# Side-chain changes in a minibinder against an ArsR/SmtB family transcription factor

The target is a metalloregulator ArsR/SmtB family transcription factor from Pseudomonadota.

Target sequence: MKSNAAQAAKLMKALGNESRLLILCHLDNKELSVTELNNQVDLSQSALSQHLAILRNDGLVQTRRESQTIYYSLAGDKAKRIIHTLHEMFCPNL

Starting binder sequence: SPEEQKKILAAFFDLVRALADRDGSEESDKAIRKALKRFEKLVDKEPDNDSLRELYEILKDYAQ

This is the structural model for those sequences.
Amino acid sequence: MKSNAAQAAKLMKALGNESRLLILCHLDNKELSVTELNNQVDLSQSALSQHLAILRNDGLVQTRRESQTIYYSLAGDKAKRIIHTLHEMFCPNL
Amino acid sequence: SPEEQKKILAAFFDLVRALADRDGSEESDKAIRKALKRFEKLVDKEPDNDSLRELYEILKDYAQ
């Protein structure tokens, strides 16, 4: 069984990283490809890919393959609610 | 106000950092309680901000 404390710690570490927080906010109620995310964030593609790998391994984003494209979306009900609240409060124009 | 939002954002990140650094020690638990109390005081100054209240309640739940 995965502990809620371990999942909470992973979420908190992601929220404390500015780049990962920004990525998570862009995925609020959205599903985006790596290309679409890269158009939204000022990161090199390699840096974005590294952040996405961390987020996916921590269970904060999930992927769906459609043809040759991989789409990212938020994973976890509590994480989604927190990200939505932060997006509404701090990043309303994203 | 912009100054109040800066205080709220700073308190939010202090709380998030304390939760991320949680290791089960009394020192880490004390740091979380202090950060949560500071955040709560700022949230209480914004009684009409339902989103901020919801964020506080979620973080409080994680802190327990």

All structures and binding outcomes described here are computed predictions, and none has been measured.

## 1. Position 51

The first variant has proline in place of the binder's Ser51, a helix 3 residue that rests against target Met89. Set against the parent sequence, meaning the best design so far, it is predicted to be an equivalent binder. Proline keeps the Met89 contact, which suggests that the serine hydroxyl is dispensable. The change is not carried forward.

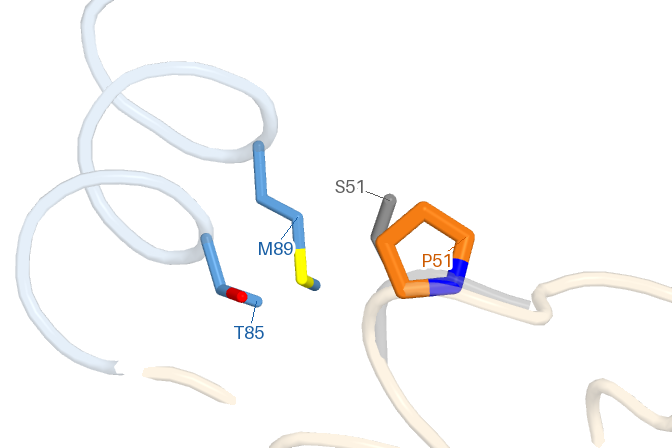
Proline in place of binder Ser51 near target Thr85 and Met89, with the old side chain gray, the new one orange and target residues blue. Dashes in these pictures mark polar contacts in a single prediction; the text counts only contacts that most of the models share.

## 2. Positions 16 and 54

The binder takes proline in place of Val16, which lies in helix 1 against target Met12 and Leu15, and arginine in place of Glu54, which grazes target Arg81 and Thr85 from helix 3. The pair seems to diminish predicted affinity and is dropped. No reliable bound arrangement emerges. Proline lacks the amide hydrogen needed within a helix and is the likelier culprit, though neither change is tested alone.

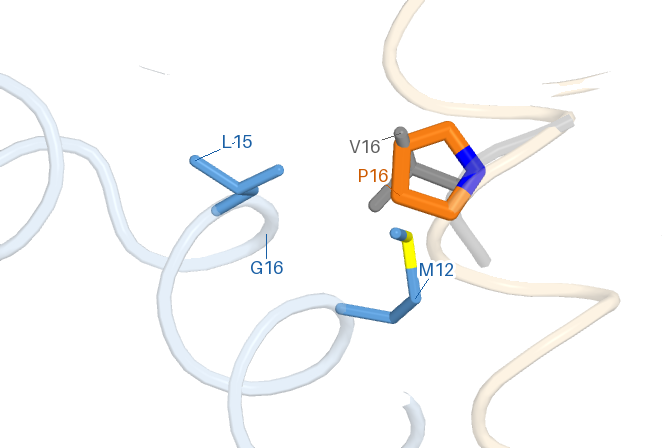
Proline in place of binder Val16, near target Met12, Leu15 and Gly16.

## 3. Positions 13 and 58

This variant has histidine in place of binder Phe13, which touches target Leu21, and valine in place of binder Ile58, which touches target Ile82. According to the structural model, binding is essentially unaffected, and the parent sequence stays. Histidine only brushes Leu21, while valine still reaches Ile82. Both positions appear to tolerate a somewhat smaller side chain.

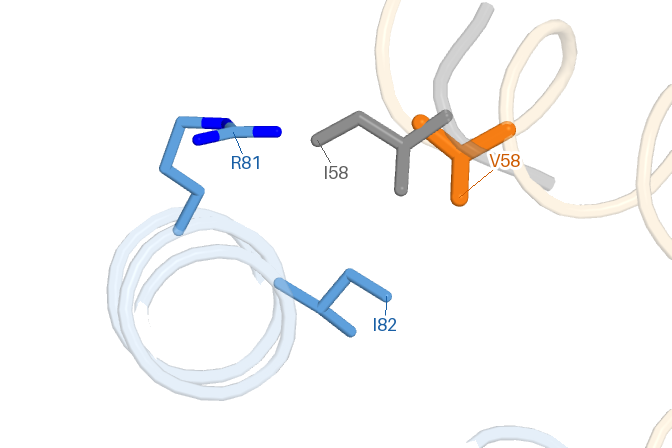
Valine in place of binder Ile58, near target Arg81 and Ile82.

## 4. Positions 54 and 55

The binder receives leucine in place of Glu54 and arginine in place of Leu55. The glutamate skims target Arg81 and Thr85, whereas Leu55 nestles against target Thr85, Leu86 and Met89. The prediction reads as a loss for binding, and both changes are discarded. The model finds no convincing complex, plausibly because a charged group is costly to bury on a largely nonpolar patch.

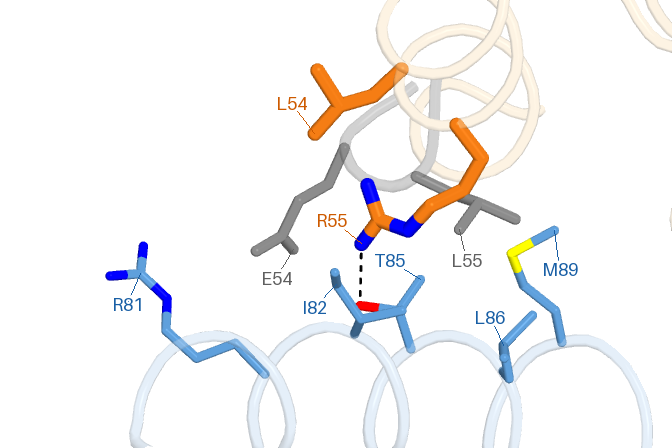
Leucine and arginine in place of binder Glu54 and Leu55, near target Arg81, Thr85, Leu86 and Met89.

## 5. Positions 59 and 62

Binder helix 3 now has tyrosine in place of Leu59 and methionine in place of Tyr62. Both original residues touch target Met12, and Tyr62 also meets target Ala8, Leu11, Lys78 and Ile82. Computed affinity comes out behind that of the parent sequence, which is retained. The variant cannot be placed with confidence. Crowding at 59 or loss of the broad ring at 62 could be responsible.

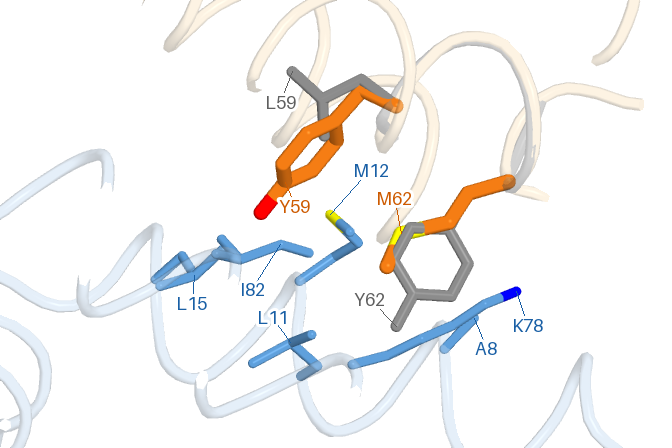
Tyrosine and methionine in place of binder Leu59 and Tyr62, laid onto the parent's pose near target Ala8, Met12 and Ile82.

## 6. Position 55

Asparagine in place of binder Leu55 alters only the residue that meets target Thr85, Leu86 and Met89. The variant is predicted to be a weaker binder than the parent sequence and is set aside. Its position on the target is uncertain. Asparagine is close to leucine in size but polar, so the site probably needs a hydrocarbon surface.

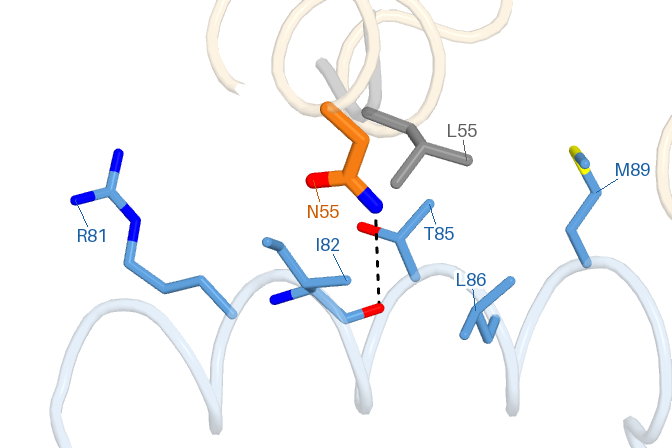
Asparagine in place of binder Leu55, near target Thr85, Leu86 and Met89.

## 7. Positions 19 and 54

The binder has isoleucine in place of Leu19, a helix 1 neighbor of target Met12, and arginine in place of Glu54, which scarcely reaches target Arg81 and Thr85. Together they seem to enhance predicted affinity greatly, and this variant becomes the parent sequence.

Isoleucine stays on Met12, and arginine forms a salt bridge with target Glu88. Elsewhere, binder Arg17 settles against target Gly16, and binder Tyr62 leaves target Lys78. The new charge pair is an attractive explanation, but a better fit of isoleucine may contribute. The same arginine appears in variant 2, so it does not guarantee a gain.

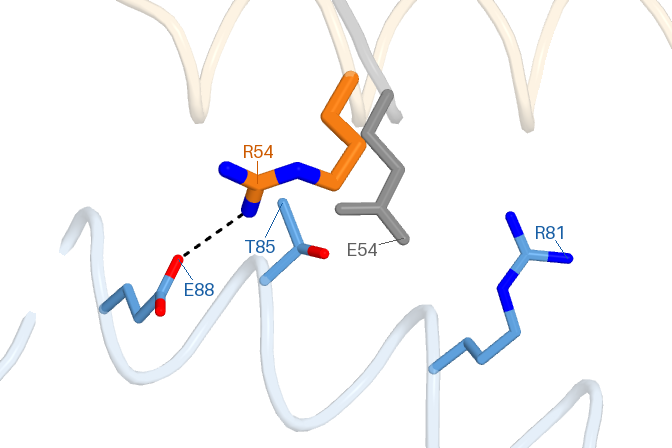
Arginine in place of binder Glu54, near target Arg81, Thr85 and Glu88.

## 8. Positions 17 and 58

The binder changes are leucine in place of Arg17 and alanine in place of Ile58. The arginine lies against target Gly16 and hydrogen-bonds to its backbone, while the isoleucine contacts target Ile82. In the structural model, binding decreases sharply, and neither change is kept. No dependable complex results. Leucine's side chain cannot donate the hydrogen bond and alanine may leave a gap, so either could be at fault.

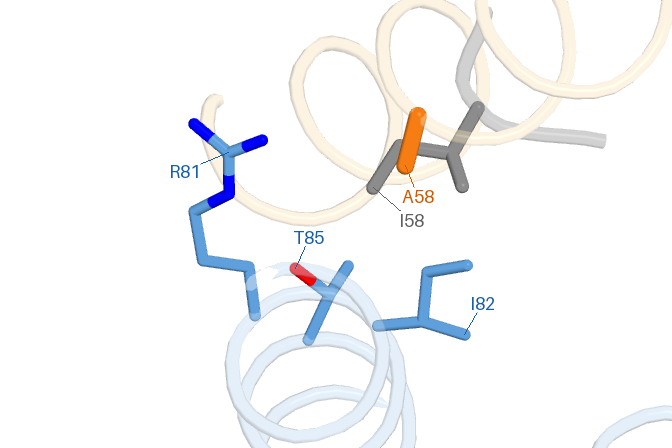
Alanine in place of binder Ile58, near target Arg81, Ile82 and Thr85.

## 9. Position 5

Methionine stands in place of binder Gln5, which hydrogen-bonds from early in helix 1 to the backbone of target Met89. The prediction amounts to a large loss for binding, so glutamine stays. Methionine leans on target Phe90 without making that bond. Binder Leu55 gains contact with target Thr85, but binder Phe13 loses target Glu18 and binder Arg17 releases target Gly16. The glutamine may therefore help to position the whole helix.

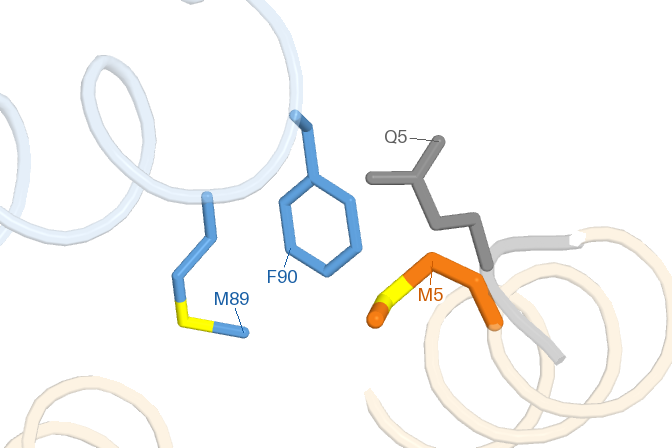
Methionine in place of binder Gln5, near target Met89 and Phe90.

## 10. Position 13

This variant has tyrosine in place of binder Phe13, whose ring now lies across target Gly16, Glu18 and Leu21. Its predicted affinity comes out ahead, and it becomes the parent sequence. Tyrosine touches the same residues, so the contacts do not explain the gain. Its hydroxyl may suit the partly polar surroundings.

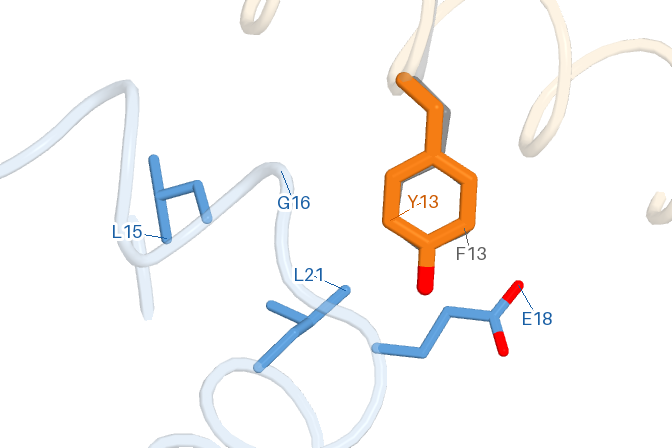
Tyrosine in place of binder Phe13, near target Gly16, Glu18 and Leu21.

## 11. Position 59

Methionine in place of binder Leu59 changes a side chain that rests on target Met12. Set against the parent sequence, the variant is modelled as a much weaker binder and is dropped. The Met12 contact survives, but binder Phe12 parts from target Leu15, and binder Arg17 loses both its packing and its hydrogen bond at target Gly16. Branched leucine may seat the binder more precisely than flexible methionine does.

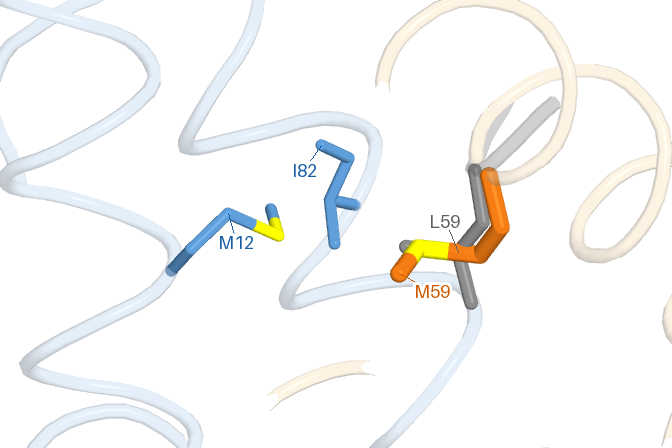
Methionine in place of binder Leu59, near target Met12 and Ile82.

## 12. Positions 17 and 62

The binder takes leucine in place of Arg17, the hydrogen-bond partner of target Gly16, and glutamine in place of Tyr62, which covers target Ala8 and Met12. The changes appear to diminish computed affinity severely and are not kept. The model offers no trustworthy placement. Losing the backbone bond, the aromatic cover or both could account for this.

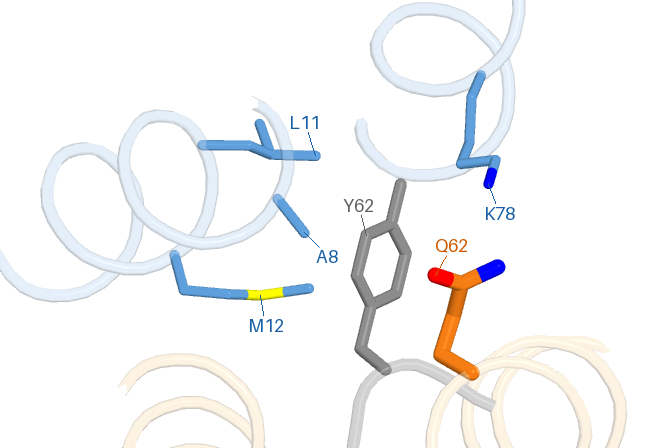
Glutamine in place of binder Tyr62, near target Ala8, Leu11 and Met12.

## 13. Positions 16 and 17

Here the binder has isoleucine in place of Val16, which meets target Met12 and Leu15, and glutamine in place of Arg17, which bonds to target Gly16. According to the model, binding decreases greatly, and the parent sequence stands. Isoleucine keeps valine's partners and binder Tyr62 regains target Lys78, but glutamine makes no lasting contact. It may be too short to reach the target backbone, although extra bulk at 16 could also matter.

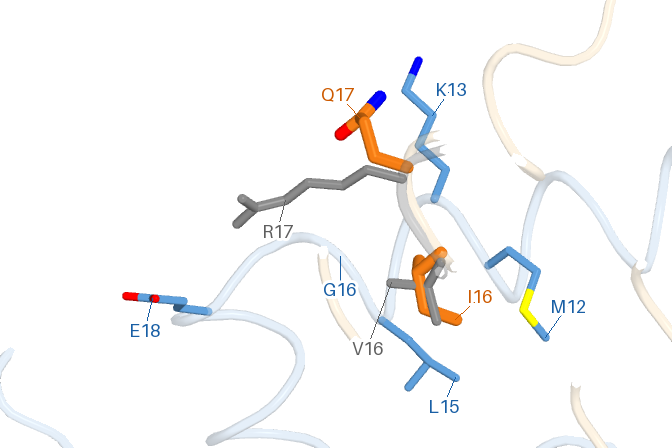
Isoleucine and glutamine in place of binder Val16 and Arg17, near target Met12, Leu15 and Gly16.

## 14. Position 51

Proline again appears in place of binder Ser51, which now hydrogen-bonds to target Glu88 besides touching target Met89. The change reads as neutral for predicted binding, and serine is retained. Proline lies against both target residues without the hydrogen bond. Either that bond is worth little or the packing compensates.

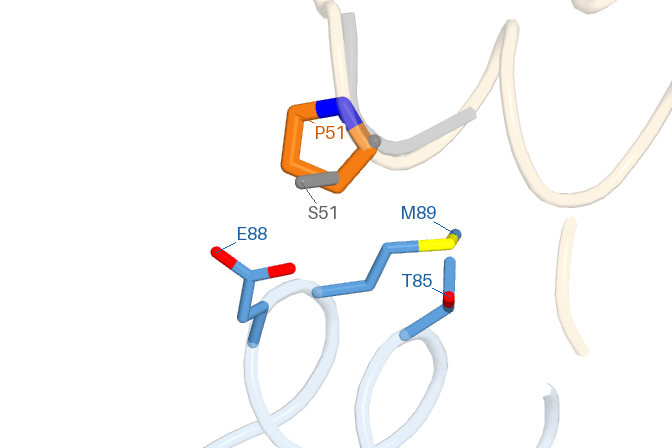
Proline in place of binder Ser51, near target Thr85, Glu88 and Met89.

## 15. Positions 13 and 16

The binder has phenylalanine in place of Tyr13, which spans target Gly16, Glu18 and Leu21, and threonine in place of Val16, which sits on target Met12 and Leu15. Predicted affinity comes out far behind, and both changes are discarded. Those contacts all persist, and phenylalanine also reaches Leu15. Undoing variant 10 probably explains part of the loss, and threonine's hydroxyl on a nonpolar patch may explain the rest.

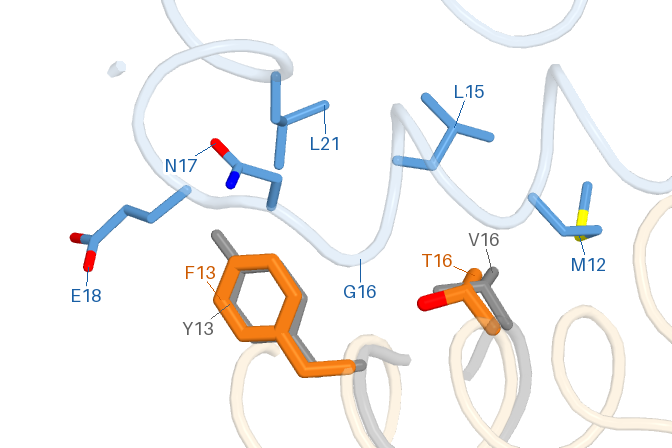
Phenylalanine and threonine in place of binder Tyr13 and Val16, near target Met12, Leu15, Glu18 and Leu21.

## 16. Position 55

Isoleucine stands in place of binder Leu55, which now fits against target Ile82, Leu86 and Met89. The variant is predicted to be a far weaker binder than the parent sequence and is not adopted. Isoleucine keeps Leu86 and picks up target Thr85 but loses Ile82 and Met89, while binder Arg17 no longer lies against target Gly16. The two side chains are nonpolar isomers, so shape is the likely cause.

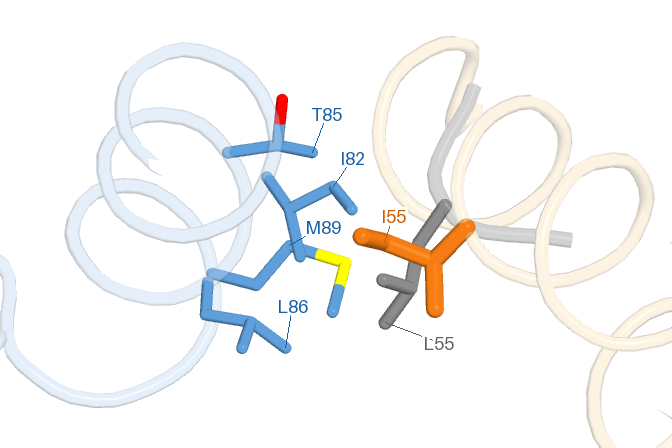
Isoleucine in place of binder Leu55, near target Ile82, Thr85, Leu86 and Met89.

## What the target wants from a binder

The best design overall is variant 10, which is predicted to bind far better than the starting sequence. It carries tyrosine in place of Phe13, isoleucine in place of Leu19 and arginine in place of Glu54.

Final binder sequence: SPEEQKKILAAFYDLVRAIADRDGSEESDKAIRKALKRFEKLVDKEPDNDSLRRLYEILKDYAQ

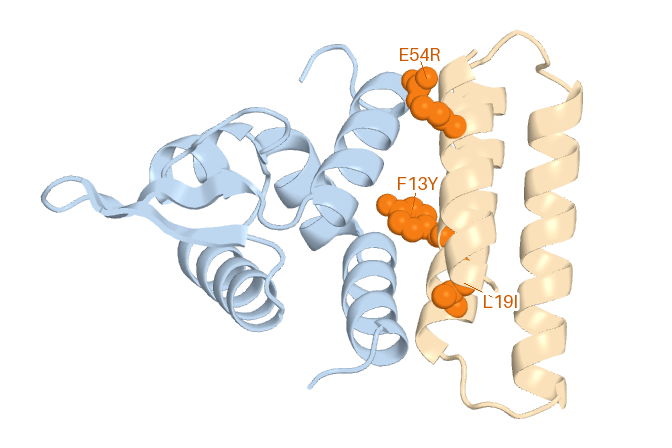
The final complex, with the target pale blue, the binder pale orange and side chains that differ from the start as orange spheres.

The predictions favor a closely fitted nonpolar face on binder helices 1 and 3. Binder Val16, Ile19, Ala20, Leu59 and Tyr62 gather around target Met12. Binder Ile8 and Leu9 meet target Phe90, while binder Phe12, Leu52, Leu55 and Ile58 cover the stretch bearing target Ile82, Leu86 and Met89. Leucine is preferred at binder positions 55 and 59, even over similar nonpolar residues.

Around this face, they favor polar side chains that reach specific partners: binder Gln5 and Arg17 to the backbones of target Met89 and Gly16, and binder Arg54, introduced together with Ile19, to target Glu88. Tyrosine is preferred to phenylalanine at binder position 13, and position 51 accepts serine or proline.

In the binder, the predictions argue against polar residues or isoleucine at 55 and methionine at 5 or 59. Replacing Val16, Arg17 or Tyr62, or shortening Ile58 to alanine, also looks unfavorable, although that evidence comes only from paired changes.